The binder covered a surface of the bacterial UPF0102 protein A2V86_12675 made mostly of strands and loops, where hydrophobic side chains lay among charged ones. The binder was a nanobody, numbered here sequentially along its chain. All structures and binding outcomes below came from computational prediction, not measurement.

Target: MALRFLKKRGYHLIEKNYVCKLGEMDIIAREKDTLAFIEVKTRTSTFFGPPQLAVTSSKQRQLSKVALYYLKEKRLEDVKARFDVVAILLGQEGEEVELIRDAFDLNWP

Starting nanobody: QVQLVESGGGLVQAGDSLTLSCAASGRTFSTYAMGWFRQHPGKEREFVASIGASGRLAYYADSVKGRFTISRDDVKNMVYLQMNSLKPEDTAVYYCAARDSPDMTHRASYYDYWGQGTQVTVSS

Structure prediction before any mutation:
């Protein structure tokens, strides 16, 4: 679901389920000249307002480490990069997909 | 002519709640993602919360999740920020913003329309 949604939005898949010694990245894709590091999250819709989403500071640091490792390993240090979130919303009427482009900045100590 | 006007700021004590409102005029923002940002003295604006054009997902900075709730009313052309369990660290000028896109983002430079801000001061 997430991959098909991203393709319709102009993303070109590079890797899924990337794993390295520093952690995991759900999806790595390119949109135009930018490399997107993508976290996929599932949320339940409610009648009392939109589901709430945040990426914890700890997760931001983990994903930042994985992204930097990937960029260094692939020798892509000069490429534009960002972090996106794909939310899969589970509701009474089925599944919907939402996109947060540029969800957080690189969190590097 | 497009304007966003924030209201509801003020002085409160730690632990209090406050509701910020943002009135949009000149056009309807039902196809726009909307957001709240804040600026601490001497610092850059920082992301607080965003809600997509569909209203189906709200995205928050980690520091405010569970305490703040963004909502929108497209009939009244209003955006709200309910702030609960306020802390002195929440003291800032709060800005309403609109992005000419349905997709949310934390990055302030991608928002096309901005309000003038409303001061929130949280004393200990």
């Amino acid at each position: 679901m997430a991959l098909r949604f991203l393709k319709k939005r102009g993303y070109h898949l590079i890797e899924k389920n990337y794993v390295c010694k520093l952690g995991e990245m759900d999806i790595i894709a390119r949109e135009k000249d930018t490399l997107a590091f993508i976290e996929v999250k599932t949320r339940t819709s409610t009648f009392f307002g939109p589901p709430q989403l945040a990426v914890t500071s700890s997760k931001q640091r983990q994903l930042s480490k994985v992204a930097l490792y990937y960029l260094k390993e692939k020798r892509l240090e000069d490429v534009k990069a960002r972090f996106d979130v794909v939310a899969i919303l589970l509701g009474q009427e089925g599944e919907e997909v939402e996109l947060i482009r540029d969800a957080f900045d690189l969190n590097w100590p | 002519q497009v304007q966003l006007v924030e209201s509801g700021g003020g002085l409160v004590q730690a632990g209090d709640s406050l509701t910020l409102s943002c009135a949009a005029s000149g056009r309807t923002f039902s196809t726009y993602a909307m957001g709240w940002f804040r600026q601490h003295p001497g610092k850059e604006r920082e992301f607080v919360a965003s809600i997509g054009a569909s209203g189906r997902l709200a995205y928050y900075a980690d520091s405010v999740k569970g305490r703040f709730t963004i909502s929108r009313d497209d009939v009244k052309n209003m955006v709200y920020l309910q702030m609960n369990s306020l802390k002195p660290e929440d003291t800032a000028v709060y800005y309403c913003a609109a992005r000419d896109s349905p997709d949310m983002t934390h990055r302030a430079s991608y928002y096309d329309y901005w309000g003038q801000g409303t001061q929130v001061t949280v004393s200990s």

The nanobody's CDR2 and nearby framework lay along target residues P50 to S57 and reached E96 and E98, while CDR3 followed I100 to D105. Each mutant was made from, and compared with, the best design so far, called the template.

The first mutant combined R to I at position 56 with A to M at position 58, both in CDR2. Predicted affinity was far lower. Binder R56 had formed a salt bridge with target E96, and binder A58 had hydrogen-bonded to the backbone of target P51 and L53. The mutant had no reliable pose, and lost charge could not be separated from added bulk as the cause.

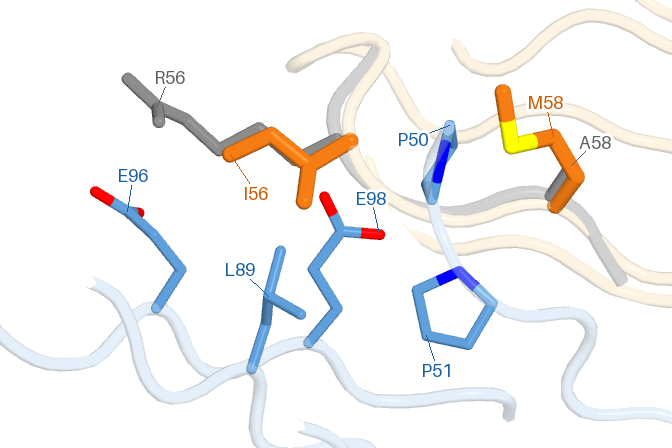
R to I at position 56 and A to M at position 58 near target P50, P51 and E96, with old side chains gray, new ones orange and target residues blue. In every panel, a dashed line is a polar contact in that particular model; only those that persist from model to model count as bonds in the text.

Next, R to K at position 56 came with R to N at position 107, in CDR3. The pair was predicted to be very helpful. Lysine kept the salt bridge to target E96, while asparagine traded salt bridges with target D102 and D105 for a hydrogen bond to D102. Binder D103 also gained packing against target L99, and binder T69 lost its bond to target Q52. Neither replacement could be credited alone, and both entered the template.

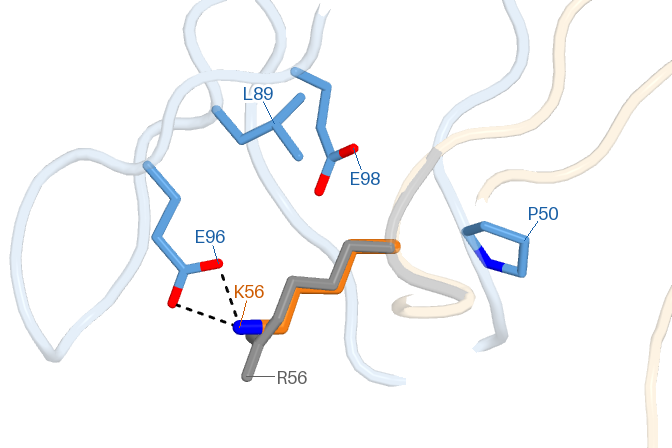
R to K at position 56, near target E96 and E98.

I to V at position 51, in CDR2, was predicted to be harmless, with affinity about unchanged. Isoleucine had only grazed target P50, and the shorter valine made no lasting contact, so that touch seemed dispensable. The template kept isoleucine.

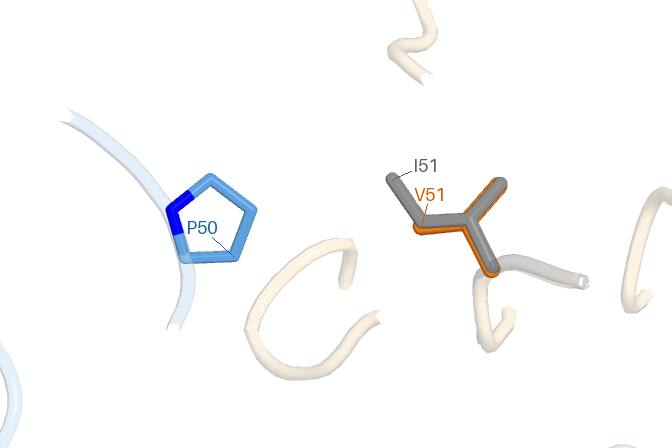
I to V at position 51, beside target P50.

With Y to P at position 110, in CDR3, predicted affinity was lower. Tyrosine had merely brushed target D102, and proline made no persistent contact. So small a loss hardly explained the result; proline may have distorted the loop by restricting its backbone.

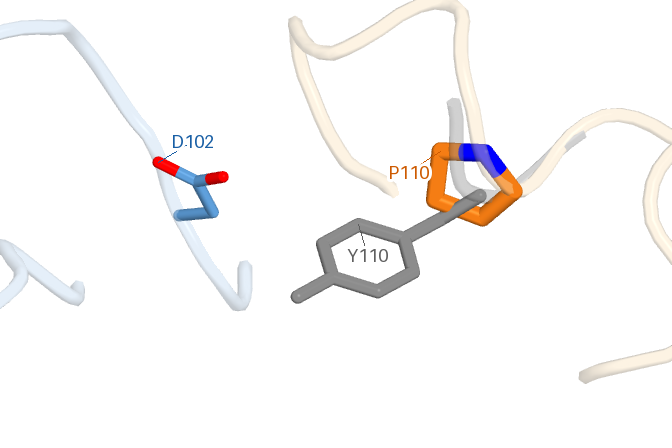
Y to P at position 110, near target D102.

D to L at position 103, in CDR3, was predicted to be very harmful. The aspartate had formed salt bridges with target R9 and R101, and the mutant could not be placed with confidence. Leucine is similar in shape but uncharged, which suggested that this basic patch needed an acidic partner.

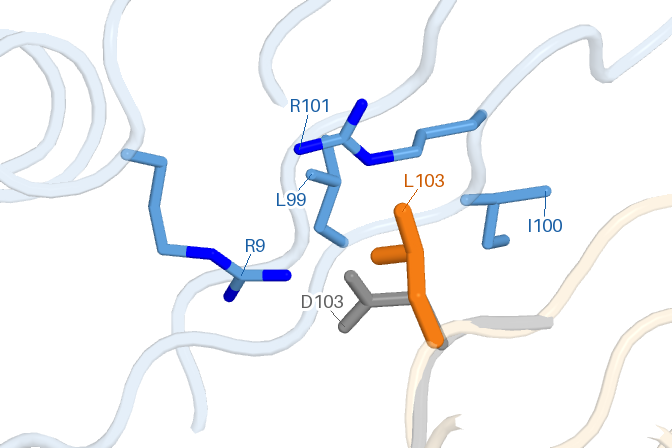
D to L at position 103, laid onto the earlier design's pose, with target R9, L99 and R101.

Another mutant joined K to R at position 56 with H to R at position 106, in CDR3. Its predicted affinity fell sharply, and no dependable pose emerged. Binder H106 had packed along target D102 to D105, hydrogen-bonding to both aspartates. Since R56 had paired with target E96 in the starting design, suspicion fell more on the long arginine at 106, though this was not isolated.

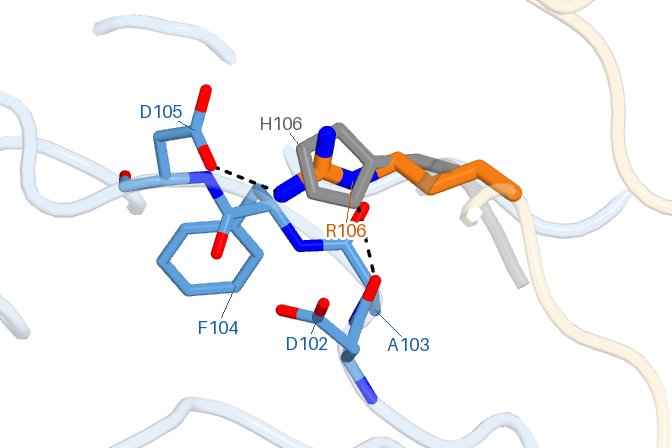
H to R at position 106, against target D102 to D105.

For Y to W at position 59, in CDR2, predicted affinity was much lower. Tyrosine had packed against target L53, A54, I100 and A103 and hydrogen-bonded to the A103 backbone. Tryptophan kept all of this and also reached target V55 and V85, while binder T69 regained its bond to target Q52. The contacts did not explain the drop, though the larger ring may have fitted with strain.

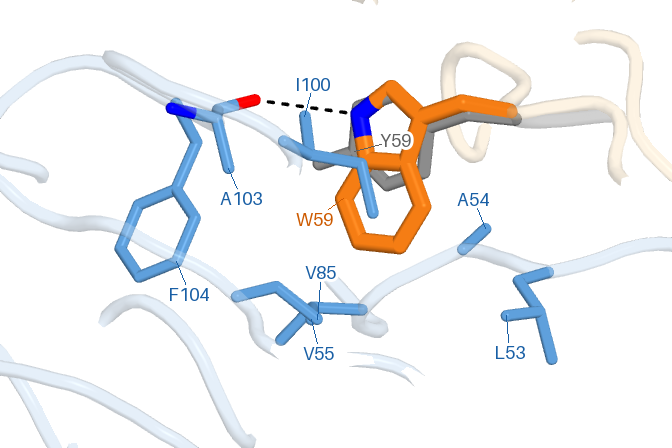
Y to W at position 59, among target L53, A54, V55, V85, I100 and A103.

H to M at position 106 was predicted to be harmful. Methionine preserved the packing and the backbone pairing with target D102, but lost histidine's other hydrogen bonds to target D102 and D105. Binder D103 also lost touch with target L99, and binder T105 with the D102 backbone. Filling the space was apparently not enough without a polar ring.

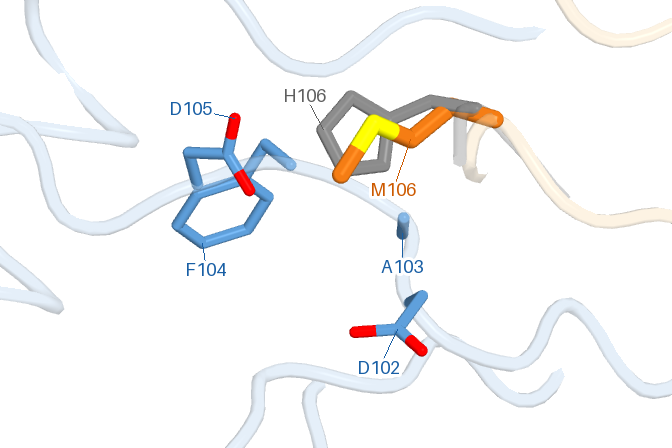
H to M at position 106, beside target D102 to D105.

When R to K at position 99, in CDR3, accompanied H to M at position 106, predicted affinity was again lower. Neither residue at binder position 99 held a contact with the target, and methionine lacked the same histidine bonds as before. The replacement at 106 could thus account for the decline.

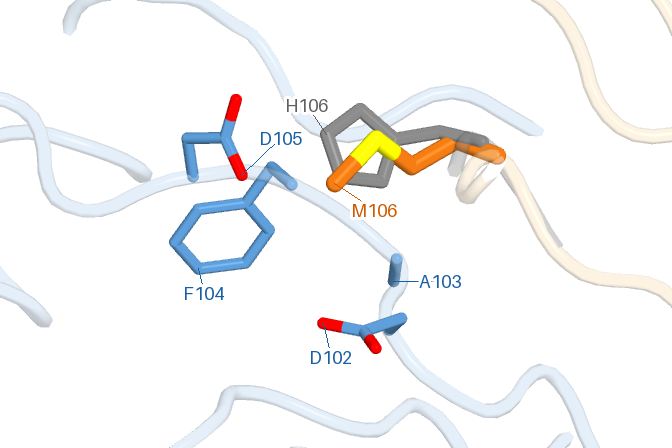
H to M at position 106 in this double mutant, with target D102 to D105.

Together, A to D at position 58 and N to D at position 107 were predicted to be very harmful. Alanine had paired with the backbone of target P51 and L53, and asparagine had bonded to target D102; the mutant's pose was uncertain. Either crowding at 58 or repulsion between binder D107 and target D102 could have been responsible.

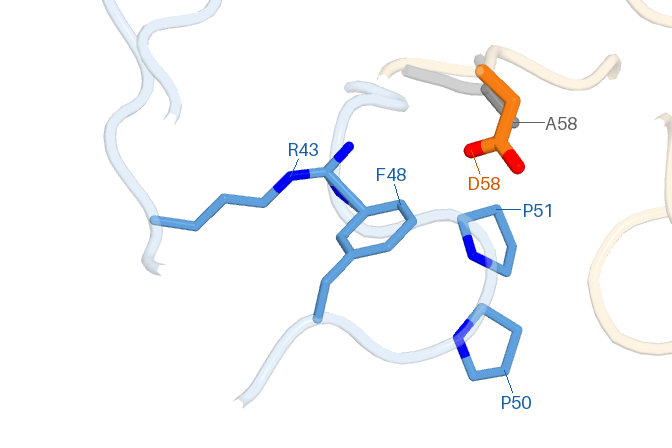
A to D at position 58, near target R43, F48, P50 and P51.

T to P at position 105, in CDR3, brought far lower predicted affinity. Threonine had hydrogen-bonded to the backbone of target R101 and D102, and no trustworthy pose remained. Proline has neither a hydroxyl nor a backbone NH, so it probably could not sustain those bonds.

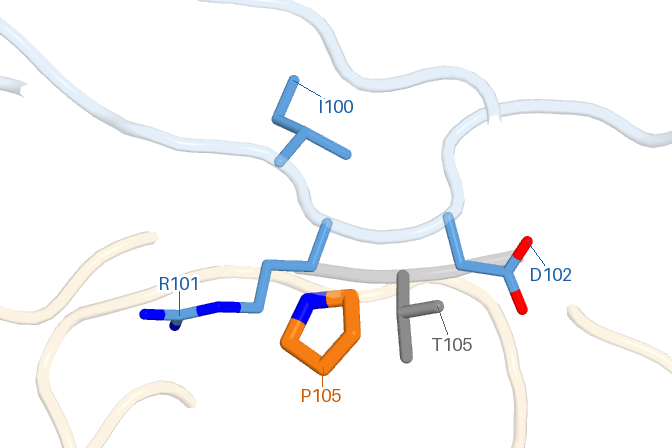
T to P at position 105, alongside target I100, R101 and D102.

A to T at position 58 was predicted to be harmful. Threonine retained the backbone pairing with target P51 and L53, adding packing on P50 and a further bond to the P51 backbone. These gains did not account for the outcome, but all the larger residues tried here appeared in poorer mutants, hinting at limited room.

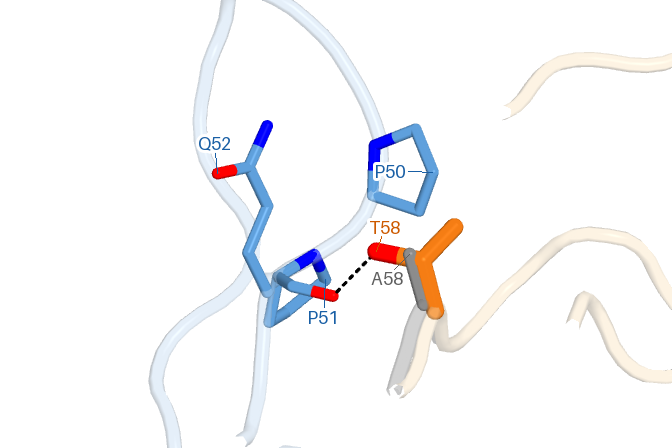
A to T at position 58, beside target P50, P51 and Q52.

A mutant carrying S to N at position 54, in CDR2, and H to Y at position 106 had lower predicted affinity. Asparagine hydrogen-bonded to target E98 as serine had. Tyrosine kept the packing and a bond to target D105 but lost histidine's bonds to the target backbone, making it the likelier, though unproven, cause.

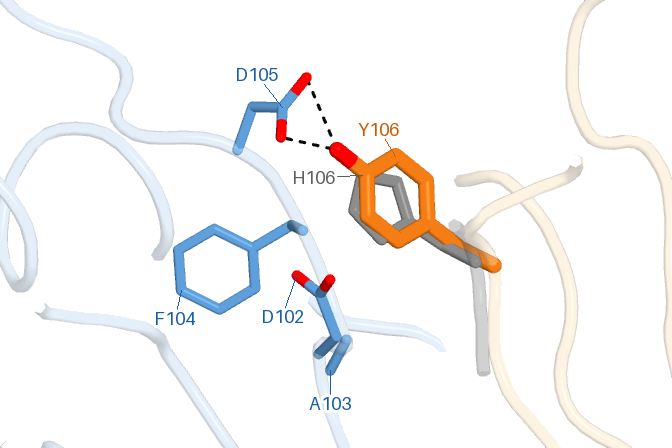
H to Y at position 106, facing target D102 to D105.

R to Q at position 99 was predicted to be helpful. Neither side chain touched the target steadily, and binder H106 even lost its packing on target D105 and its bond to that residue's backbone. The contacts left the gain unexplained, although removing a positive charge may have eased repulsion from target R101 or altered the loop. Glutamine entered the template.

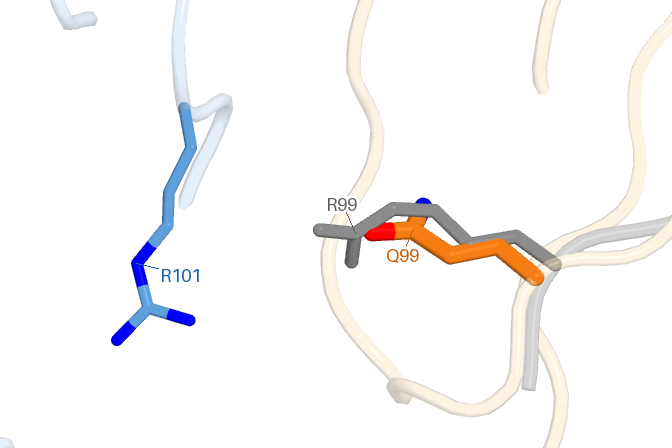
R to Q at position 99, shown with target R101.

After M to Y at position 104, in CDR3, predicted affinity dropped steeply. Methionine had packed on target I100 while its backbone paired with target L99 and R101. Tyrosine kept only the packing; binder H106 also lost its backbone pairing with target D102, and binder N107 lost contact with D102. The rigid ring seemed to have pushed the loop out of alignment.

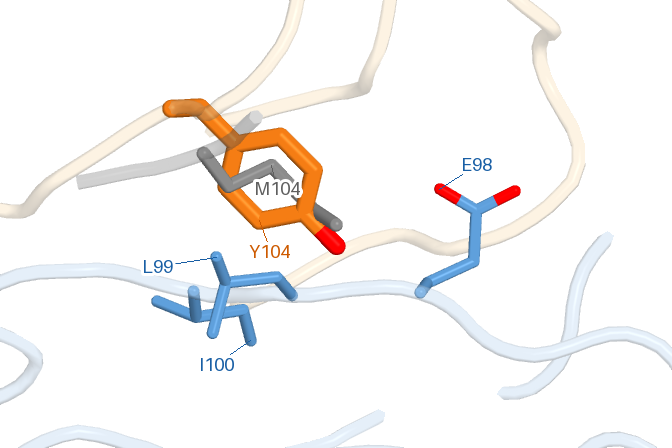
M to Y at position 104, near target E98, L99 and I100.

Y to K at position 59 was predicted to be very harmful. Tyrosine had nestled among target L53, A54, I100 and A103, whereas the mutant found no convincing pose. A charged, flexible chain was probably ill suited to this hydrophobic hollow.

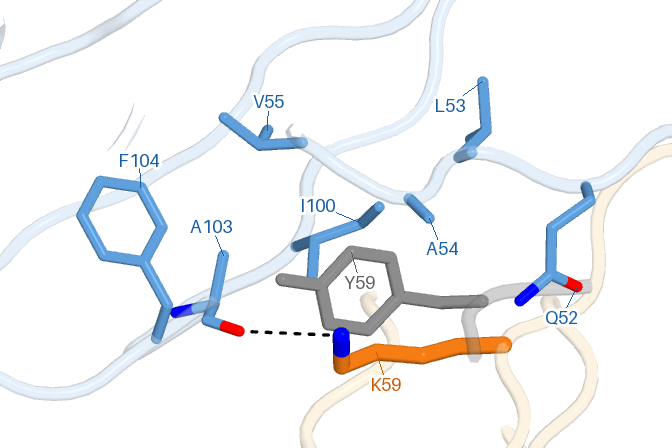
Y to K at position 59, among target L53, A54, I100 and A103.

The best design carried R to K at position 56, R to Q at position 99 and R to N at position 107. It had a confidently modelled interface and far higher predicted affinity than the start.

Final nanobody: QVQLVESGGGLVQAGDSLTLSCAASGRTFSTYAMGWFRQHPGKEREFVASIGASGKLAYYADSVKGRFTISRDDVKNMVYLQMNSLKPEDTAVYYCAAQDSPDMTHNASYYDYWGQGTQVTVSS

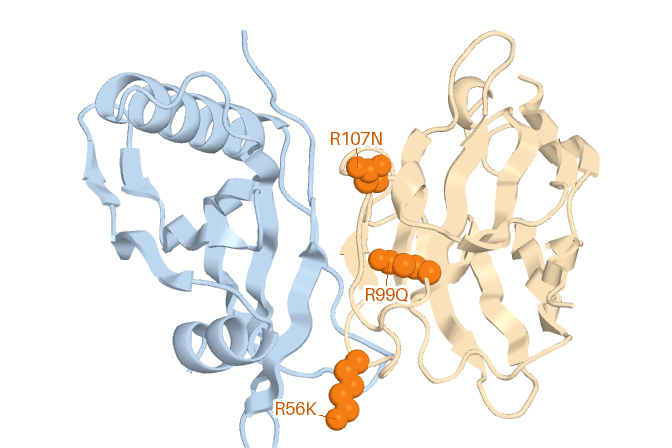
The final complex, with the target pale blue, the binder pale orange and side chains that differ from the start as orange spheres.

The predictions favored a binder that paired with the target's backbone around P51 to L53 and L99 to D102. In CDR2, they favored a small alanine at 58 and a tyrosine at 59 to fill the hydrophobic hollow, with K56 retained opposite target E96. In CDR3, they favored acidic D103 against target R9 and R101, flexible M104 on target I100, and hydrogen-bonding T105 and H106. Neutral amides suited binder positions 99 and 107, although N107 improved the design only as part of a pair.

The predictions disfavored proline at binder positions 105 and 110, larger side chains at 58, 59 and 104, lysine at 59, and loss of the charge at 103 or the histidine at 106. Extra contacts alone did not raise predicted affinity on this surface.